# A nanobody against a BetR domain protein

The target is a BetR domain protein from Negativicutes, and the sequence used may be a single domain of it.

Target sequence: MFNKHKFKASIIAAGMNMEDVANFLGLNTSTLYRKINGSSDFTRIEIKKIQDLLNLDMCKIGEIFFT

Starting nanobody (VHH): EVQLLESGGGEVQPGGSLRLSCAASGFSGIFDRMSWYRQAPGKQREWVSTILKDRKPFYAESVKGRFTISRDNAKNTLYLQMSSLRAEDTAVYYCAALDESLLVEYDDDGYGSLYWGQGTLVTVKP

This is the structural model for those sequences.
Amino acid sequence: MFNKHKFKASIIAAGMNMEDVANFLGLNTSTLYRKINGSSDFTRIEIKKIQDLLNLDMCKIGEIFFT
Amino acid sequence: EVQLLESGGGEVQPGGSLRLSCAASGFSGIFDRMSWYRQAPGKQREWVSTILKDRKPFYAESVKGRFTISRDNAKNTLYLQMSSLRAEDTAVYYCAALDESLLVEYDDDGYGSLYWGQGTLVTVKP
């Protein structure tokens, strides 16, 4: 299960916004919002890229992507 | 007080190169994240690149392979080497730095101190 609130909080804590993360992932913002809202899934590669960009430990990854 | 000062902006021909610098003053530590952002006339600010304390770099897709971010932690200075410049790279480039030291005591929803420079103009002539 995806936790959109913890995801957004992690982005803000890194000093970034949703558009910045979309640009890093090579997605337009509408595609990122569809993934956030559950209309499509994050790939394993996308999750790893997000983990690296936001410097997230495994506890945080579990809280955001795997609750 | 923390201040960030960008330099190195100017006019350049398409295909040209520039090197931007951002000198931080008033901070005794090492910033956890340093970033370049840019804002073209009439557009919203756009993330360009980030470099972490351990010098791991990240790039927006639009600049990957053309721009190189680096930092000198001893000088508290951030750099952006820009090459193969295009007209769409014309913008004011801003330095940003994040100090996460206060986050050690806060929940994951806490915020560090985010600092911004005044910007340096890069113009790629048509």
């Amino acid at each position: 299960m995806f936790n959109k609130h913890k995801f957004k909080a992690s982005i803000i804590a890194a000093g970034m916004n949703m558009e910045d993360v979309a640009n890093f992932l090579g997605l337009n913002t509408s595609t990122l919002y569809r993934k956030i809202n559950g209309s499509s899934d994050f790939t394993r590669i996308e999750i790893k890229k997000i983990q690296d960009l936001l410097n997230l430990d495994m506890c945080k990854i579990g809280e955001i992507f795997f609750t | 007080e923390v201040q960030l000062l960008e330099s190195g902006g100017g006019e350049v021909q398409p295909g040209g190169s520039l090197r931007l610098s951002c000198a931080a003053s008033g901070f005794s530590g090492i910033f956890d994240r340093m970033s370049w952002y840019r804002q073209a006339p009439g557009k919203q600010r756009e993330w360009v690149s980030t470099i972490l304390k351990d010098r791991k770099p990240f790039y927006a897709e639009s600049v990957k392979g053309r721009f190189t971010i680096s930092r000198d932690n001893a000088k508290n200075t951030l750099y952006l080497q820009m090459s193969s410049l295009r007209a769409e790279d014309t913008a004011v480039y801003y330095c940003a730095a994040l100090d996460e030291s206060l986050l050690v005591e806060y929940d994951d929803d806490g915020y560090g101190s985010l600092y911004w420079g005044q910007g340096t103009l890069v113009t790629v002539k048509p």

The site spans two mostly helical stretches of the target: Ile12 to Phe24, including a loop from Gly15 to Asn17, and the region around Asp52 and Leu53. The nanobody meets it with all three CDRs and with framework residues Tyr37 and Trp47. Numbering is sequential along each chain and follows no antibody scheme. All structures and outcomes here are model predictions, untested by experiment.

## CDR1 and CDR3 around target Ala14

It seems from the prediction that the L98I/D108S variant binds about as strongly as the starting design. Binder Ile98 rests against target Ala14 just as the similarly sized leucine does, and position 108 has no stable contact either way. Binder Tyr37 loses its hydrogen bond to target Asp20 at no apparent cost. The starting design stays, since only improvements are carried forward.

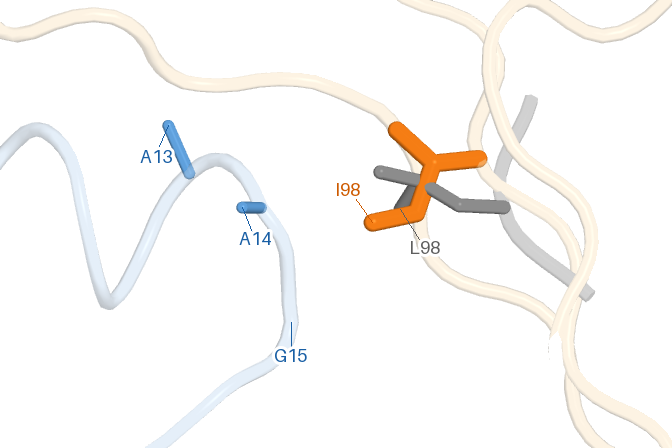
L98I beside target Ala13, Ala14 and Gly15, with the old side chain gray, the new one orange and target residues blue. Throughout, dashed lines are the polar contacts of just the one model drawn; the description keeps to bonds found in a majority of the models.

R33Y/G112D/L114D is predicted to impair binding severely. In the starting design, binder Arg33 lies against target Ala14 and hydrogen-bonds to the backbones of Ala14 and Leu53. The variant cannot be placed reliably. Tyrosine may be unable to replace arginine's hydrogen bonds, though the new aspartates could also contribute.

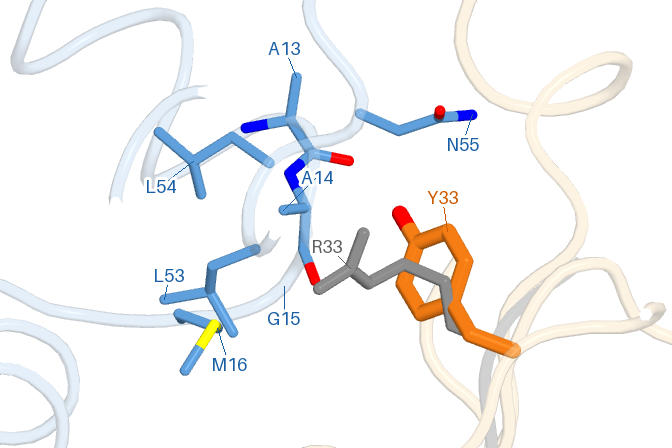
R33Y near target Ala14 and Leu53, with the variant laid onto the earlier pose.

Versus the starting design, Y59D/L114F is expected to bind far worse. Binder Phe114 presses against target Ala14 and Gly15, where leucine only grazes Gly15, and position 59 stays at the fringe of target Phe24. Binder Tyr37 again loses its bond to target Asp20, a loss tolerated earlier, so the contacts do not explain the drop.

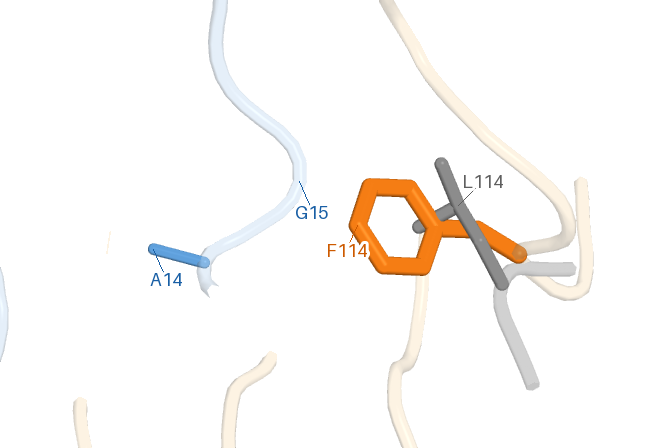
L114F beside target Ala14 and Gly15.

## CDR2 and CDR1 around target Leu53

In the model, the F58R/D108T variant seems to bind much less strongly than the starting design. Binder Phe58 normally covers target Phe24, Asp52 and Leu53, and the variant finds no dependable orientation. A charged arginine plausibly suits this largely nonpolar patch poorly, while binder Asp108 has no lasting contact to lose.

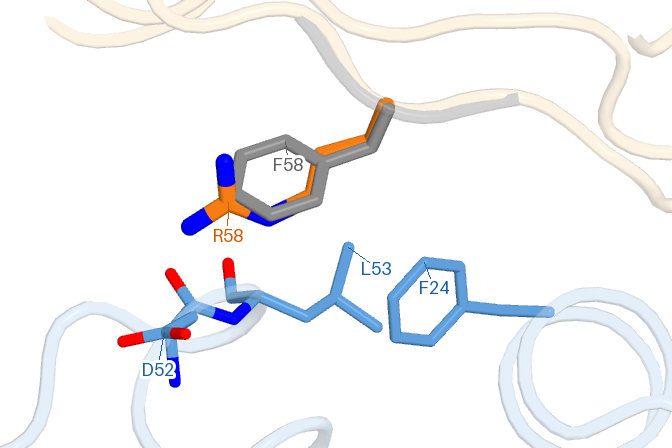
F58R near target Phe24, Asp52 and Leu53, with the variant superimposed on the earlier pose.

R33Y/L98F/D108W probably weakens binding greatly, according to the prediction. Again no trustworthy complex emerges. Losing the bonds from binder Arg33 to the target backbone is a likely cause, but the added bulk at binder positions 98 and 108 cannot be ruled out.

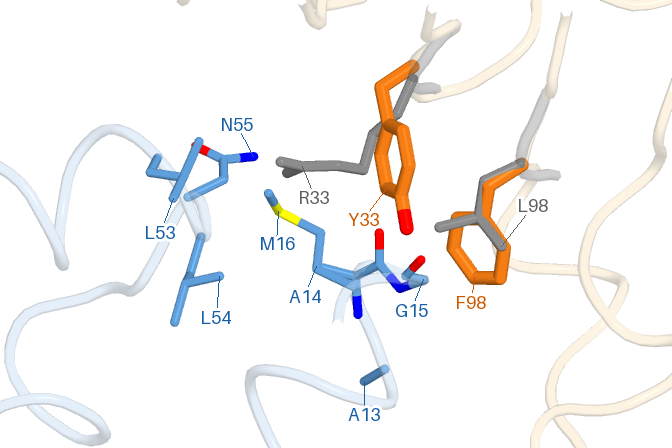
R33Y/L98F near target Ala14, Gly15 and Leu53, with the variant laid onto the earlier pose.

## CDR3 along target Ile12 to Asp20

Versus the starting design, E105Y/G112E is predicted to bind better. Binder Tyr105 settles against target Ile12, a nonpolar side chain that presumably suits a ring better than a glutamate. Position 112 has no stable contact before or after. Nearby, binder Gly110 gains a backbone-to-backbone hydrogen bond with target Met16, and binder Tyr111 meets Met16 and Asn17, although binder Tyr37 loses its bond to target Asp20. Both changes are carried forward, their separate contributions unknown.

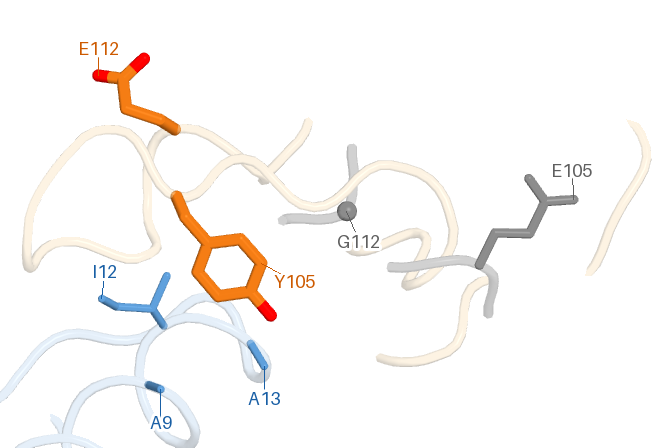
E105Y/G112E with target Ala9, Ile12 and Ala13, the old binder laid onto the new pose.

The L98F/S101A/Y111R variant appears in the model to bind more strongly than the best design so far. Binder Arg111 gives up tyrosine's contact with target Met16, keeps Asn17, and turns a hydrogen bond to Asp20 into a salt bridge. Binder Phe98 spreads from target Ala14 onto Ala13 and Gly15, while position 101 remains unengaged. In the framework, Tyr37 shifts its hydrogen bond from target Gly15 to Asp20, and Trp47 reaches target Asn23. The charge pair is an attractive explanation, though it is not isolated. All three changes are kept.

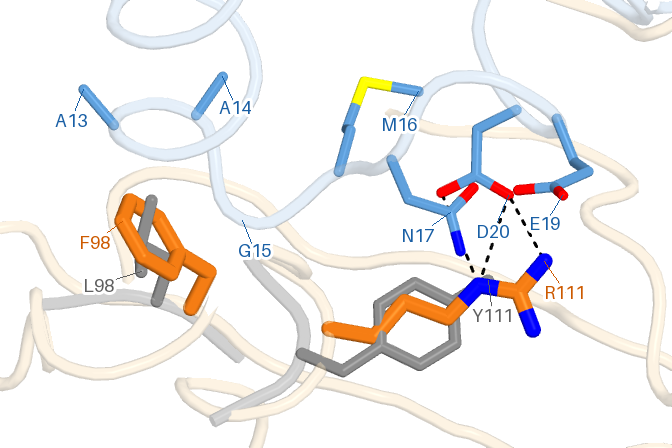
Y111R and L98F with target residues including Ala14, Asn17 and Asp20.

G110Y/L114F is expected to impair binding sharply. Binder Tyr110 touches target Ile12 but lacks glycine's backbone bond to Met16, and binder Asp109 loses its hydrogen bond and packing with target Asn17. Binder position 114 contacts target Gly15 either way. Glycine may allow a loop shape that larger residues disfavor.

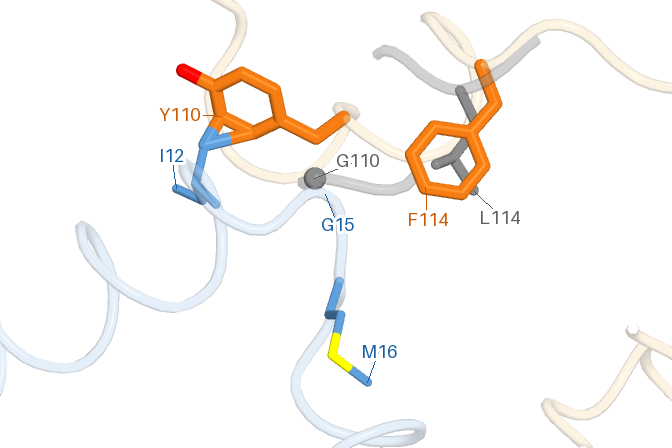
G110Y/L114F near target Ile12, Gly15 and Met16.

Versus the best design so far, Y59H/F98T/V104L has far worse computed binding. The small, polar binder Thr98 only brushes target Ala14, where phenylalanine covers Ala13 to Gly15, and binder Leu103 leaves target Ile12. Binder Lys64 also approaches the like-charged target Lys49. Binder positions 59 and 104 remain peripheral, so lost nonpolar packing is a plausible cause.

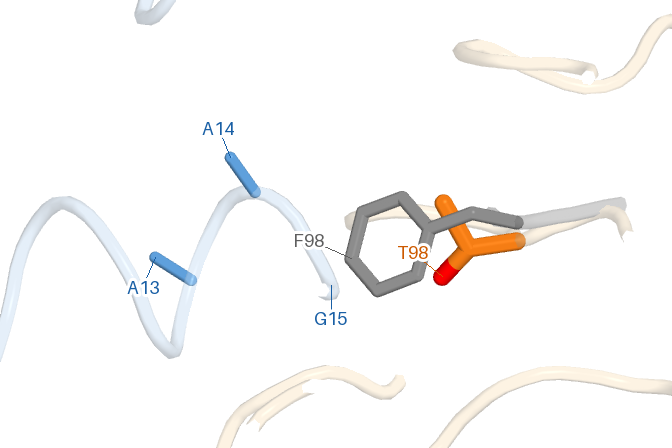
F98T beside target Ala13, Ala14 and Gly15.

## Around target Asp52 and Asp20

It seems that the R33I/K56R/Y59L variant binds much less strongly than the best design so far, as modelled. The nanobody docks differently, with its Ile33 against target Ala9 and Ala13 and no bond to the Leu53 backbone. The salt bridge from binder Lys56 to target Asp52 disappears even though arginine keeps the charge, perhaps because of the overall shift. Binder Leu59 has no stable contact.

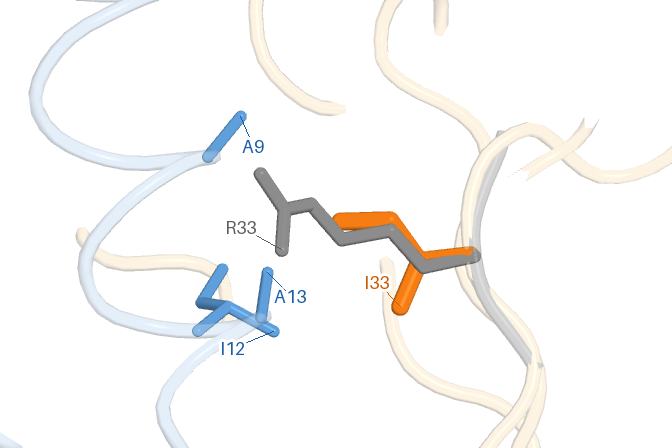
R33I near target Ala9, Ile12 and Ala13, with the old binder laid onto the new pose.

K56H/L103Q/R111I probably causes a large loss of predicted binding. Binder His56 loses the salt bridge to target Asp52, and binder Ile111 loses the one to Asp20. The polar Gln103 leaves target Ile12 and Ala13, and binder Asp109 releases target Asn17. Any of these losses could matter.

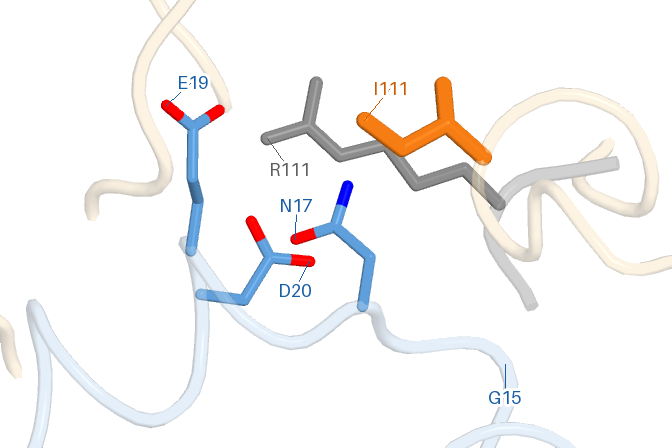
R111I near target Asn17, Glu19 and Asp20.

Versus the best design so far, D107W/R111L is modelled to bind far worse. Binder Leu111 still touches target Asn17 but cannot pair with Asp20, and binder Asp109 loses its hydrogen bond to Asn17. Binder position 107 only skims target Ile12 in either form, which points toward the missing positive charge.

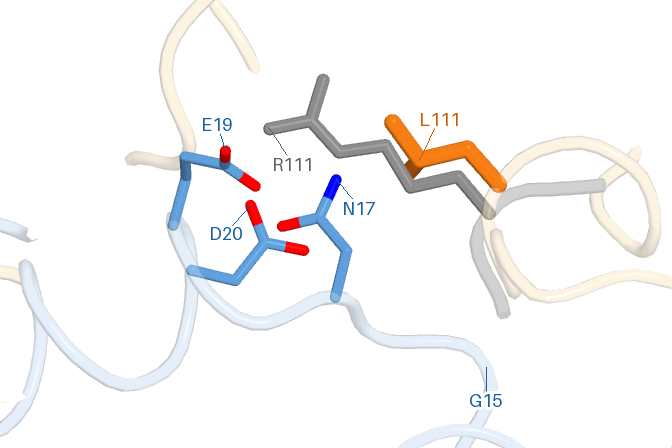
R111L near target Asn17, Glu19 and Asp20.

The R33W/R111Y variant seems, by prediction, to bind much less strongly than the best design so far. It has no reliable placement and lacks both the arginine that bonds to the target Leu53 backbone and the one that pairs with Asp20. Earlier designs dock with binder Tyr111, so Trp33 is the likelier reason for the uncertain placement.

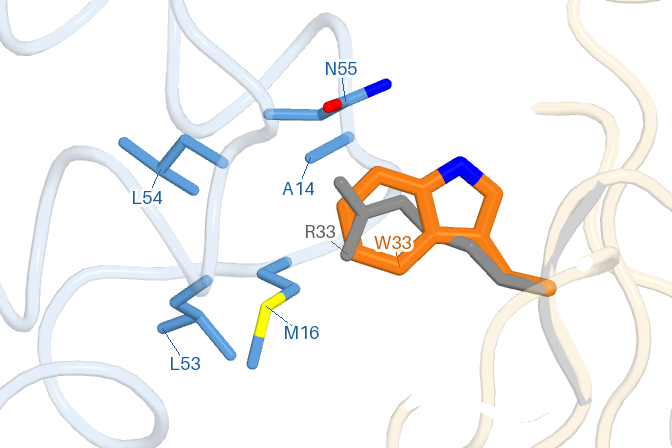
R33W near target Ala14, Met16 and Leu53, with the variant superimposed on the earlier pose.

## The patches at target Phe24 and Ile12

F58I/Y59N is predicted to impair binding heavily. Binder Ile58 keeps target Phe24 and Leu53 but no longer reaches Asp52, while binder Asn59 stays marginal. In the framework, Trp47 gains contact with target Leu53 and Tyr37 loses packing with Asp20. A broad ring may cover this patch better than a branched chain, although position 59 could share the blame.

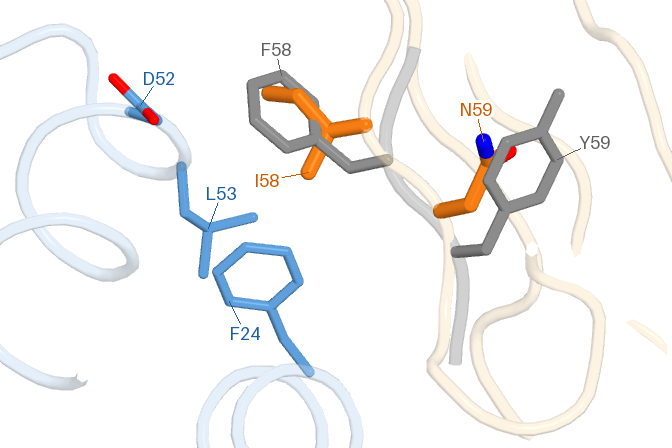
F58I/Y59N beside target Phe24, Asp52 and Leu53.

Versus the best design so far, Y59L/L103F/D108K is expected to bind about equally well. Binder Phe103 sits against target Ile12 and Ala13 as leucine does, suggesting room for different nonpolar shapes. Binder positions 59 and 108 remain at the rim, which may be why even a charge reversal is tolerated. These changes are not kept.

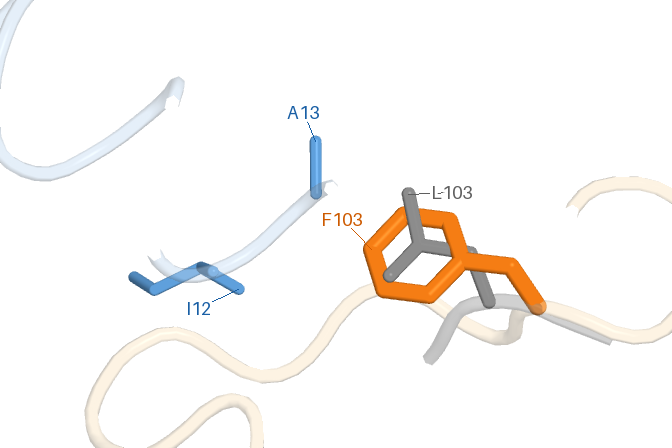
L103F beside target Ile12 and Ala13.

## The target loop at Gly15 to Asn17 and the helix before it

In the model, the R33M/D109H variant seems to bind far less strongly than the best design so far. No convincing complex forms. Methionine is long and flexible but cannot donate arginine's hydrogen bond to target Leu53. Replacing binder Asp109 also puts its bond to target Asn17 at risk, so either change may be responsible.

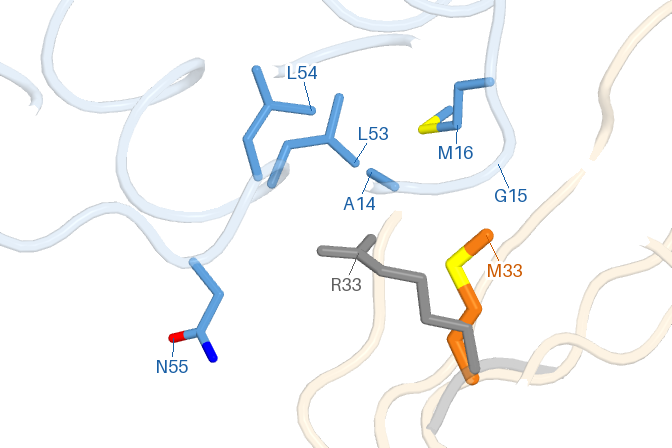
R33M near target Ala14 and Leu53, with the variant laid onto the earlier pose.

D108L/R111H/L114R probably reduces computed binding by a wide margin. Binder His111 loses target Asn17 and Asp20, and binder Leu108 has no stable contact. Binder Asp109 and Gly110 lose their bonds to the target loop. New hydrogen bonds from binder Arg114 and Arg33 to the backbones of target Gly15 and Ala14, respectively, apparently do not compensate.

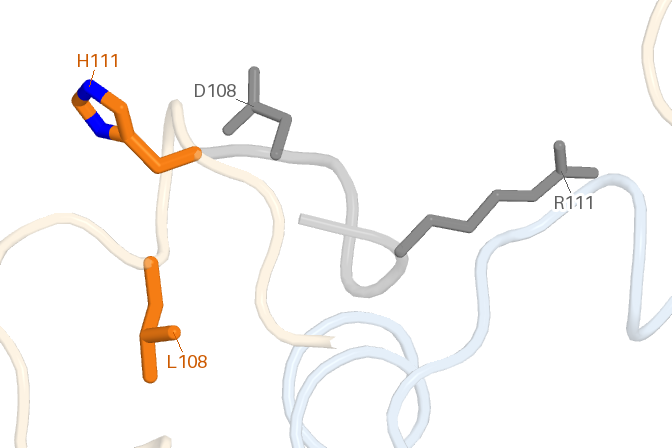
R111H and D108L, with the old binder laid onto the new pose and no target residue near enough to draw.

Versus the best design so far, D108V/G110W is predicted to bind far worse. Binder Trp110 leans on target Met16 but forfeits the backbone bond, as Tyr110 does. Binder Asp109 leaves target Asn17, and binder positions 103 and 108 lose touch with target Ile12. This again suggests that the loop's fit depends on glycine.

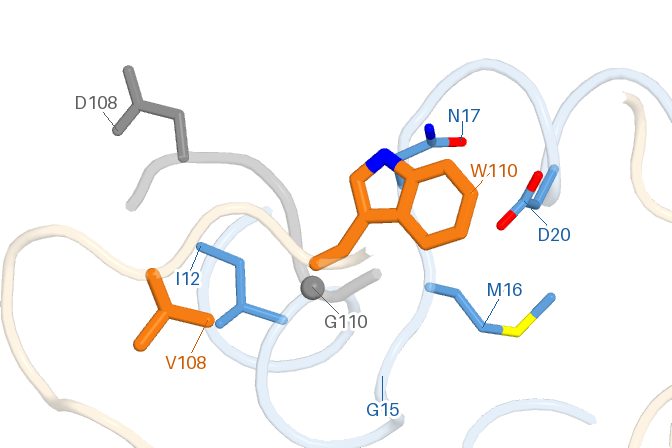
G110W and D108V with target residues including Ile12, Met16 and Asn17.

It seems from the prediction that the F98L/L103V variant binds more strongly than the best design so far. Binder Leu98, the original residue, keeps target Ala14 and Gly15 but releases Ala13. Binder Val103 holds target Ile12 and Ala13, and binder Tyr105 gains contact with both, while binder Leu114 leaves target Gly15. The smaller side chains may make room for the tyrosine. Both changes are kept.

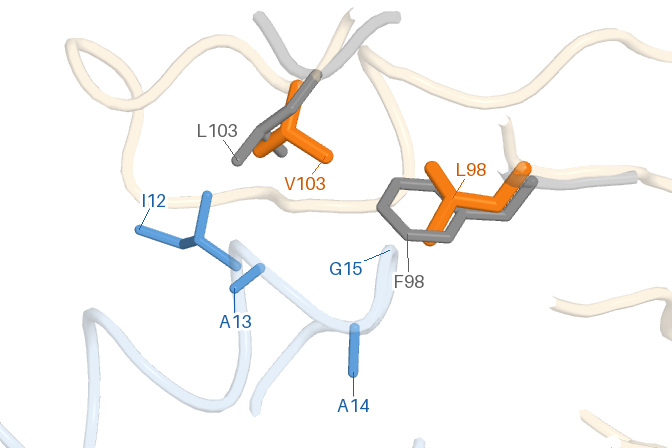
F98L/L103V beside target Ile12, Ala13, Ala14 and Gly15.

## The whole interface

The best design overall is the starting nanobody with S101A/L103V/E105Y/Y111R/G112E. It is predicted to bind far better than the start, and its interface is modelled with confidence.

Final sequence: EVQLLESGGGEVQPGGSLRLSCAASGFSGIFDRMSWYRQAPGKQREWVSTILKDRKPFYAESVKGRFTISRDNAKNTLYLQMSSLRAEDTAVYYCAALDEALVVYYDDDGRESLYWGQGTLVTVKP

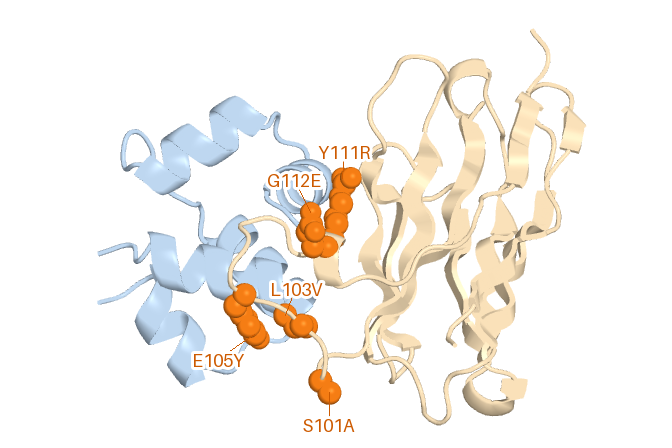
The final complex, with the target pale blue, the binder pale orange and side chains that differ from the start as orange spheres.

The predictions favor a binder that combines nonpolar packing with well-placed polar partners. Binder position 33 calls for arginine, which bonds to the target Leu53 backbone, and position 58 for phenylalanine over target Phe24 and Leu53. Binder Arg111 and Lys56 supply positive charge opposite target Asp20 and Asp52. The framework contributes too, with Tyr37 and Trp47 around target Asp20 and Glu61 paired with target Lys49.

In CDR3, the models favor Asp109 and Gly110 for hydrogen bonds to target Asn17 and Met16, and Leu98, Val103 and Tyr105 for covering target Ile12 to Gly15. Binder position 108 appears tolerant. Because every variant combines changes, these assignments are inferences.

The predictions argue against replacing binder Arg33 or Phe58, adding bulk at 110, removing the charge at 111, or placing polar residues at 98 and 103. Larger side chains are not favored for their own sake, especially where their new contacts come at the expense of hydrogen bonds to the target loop.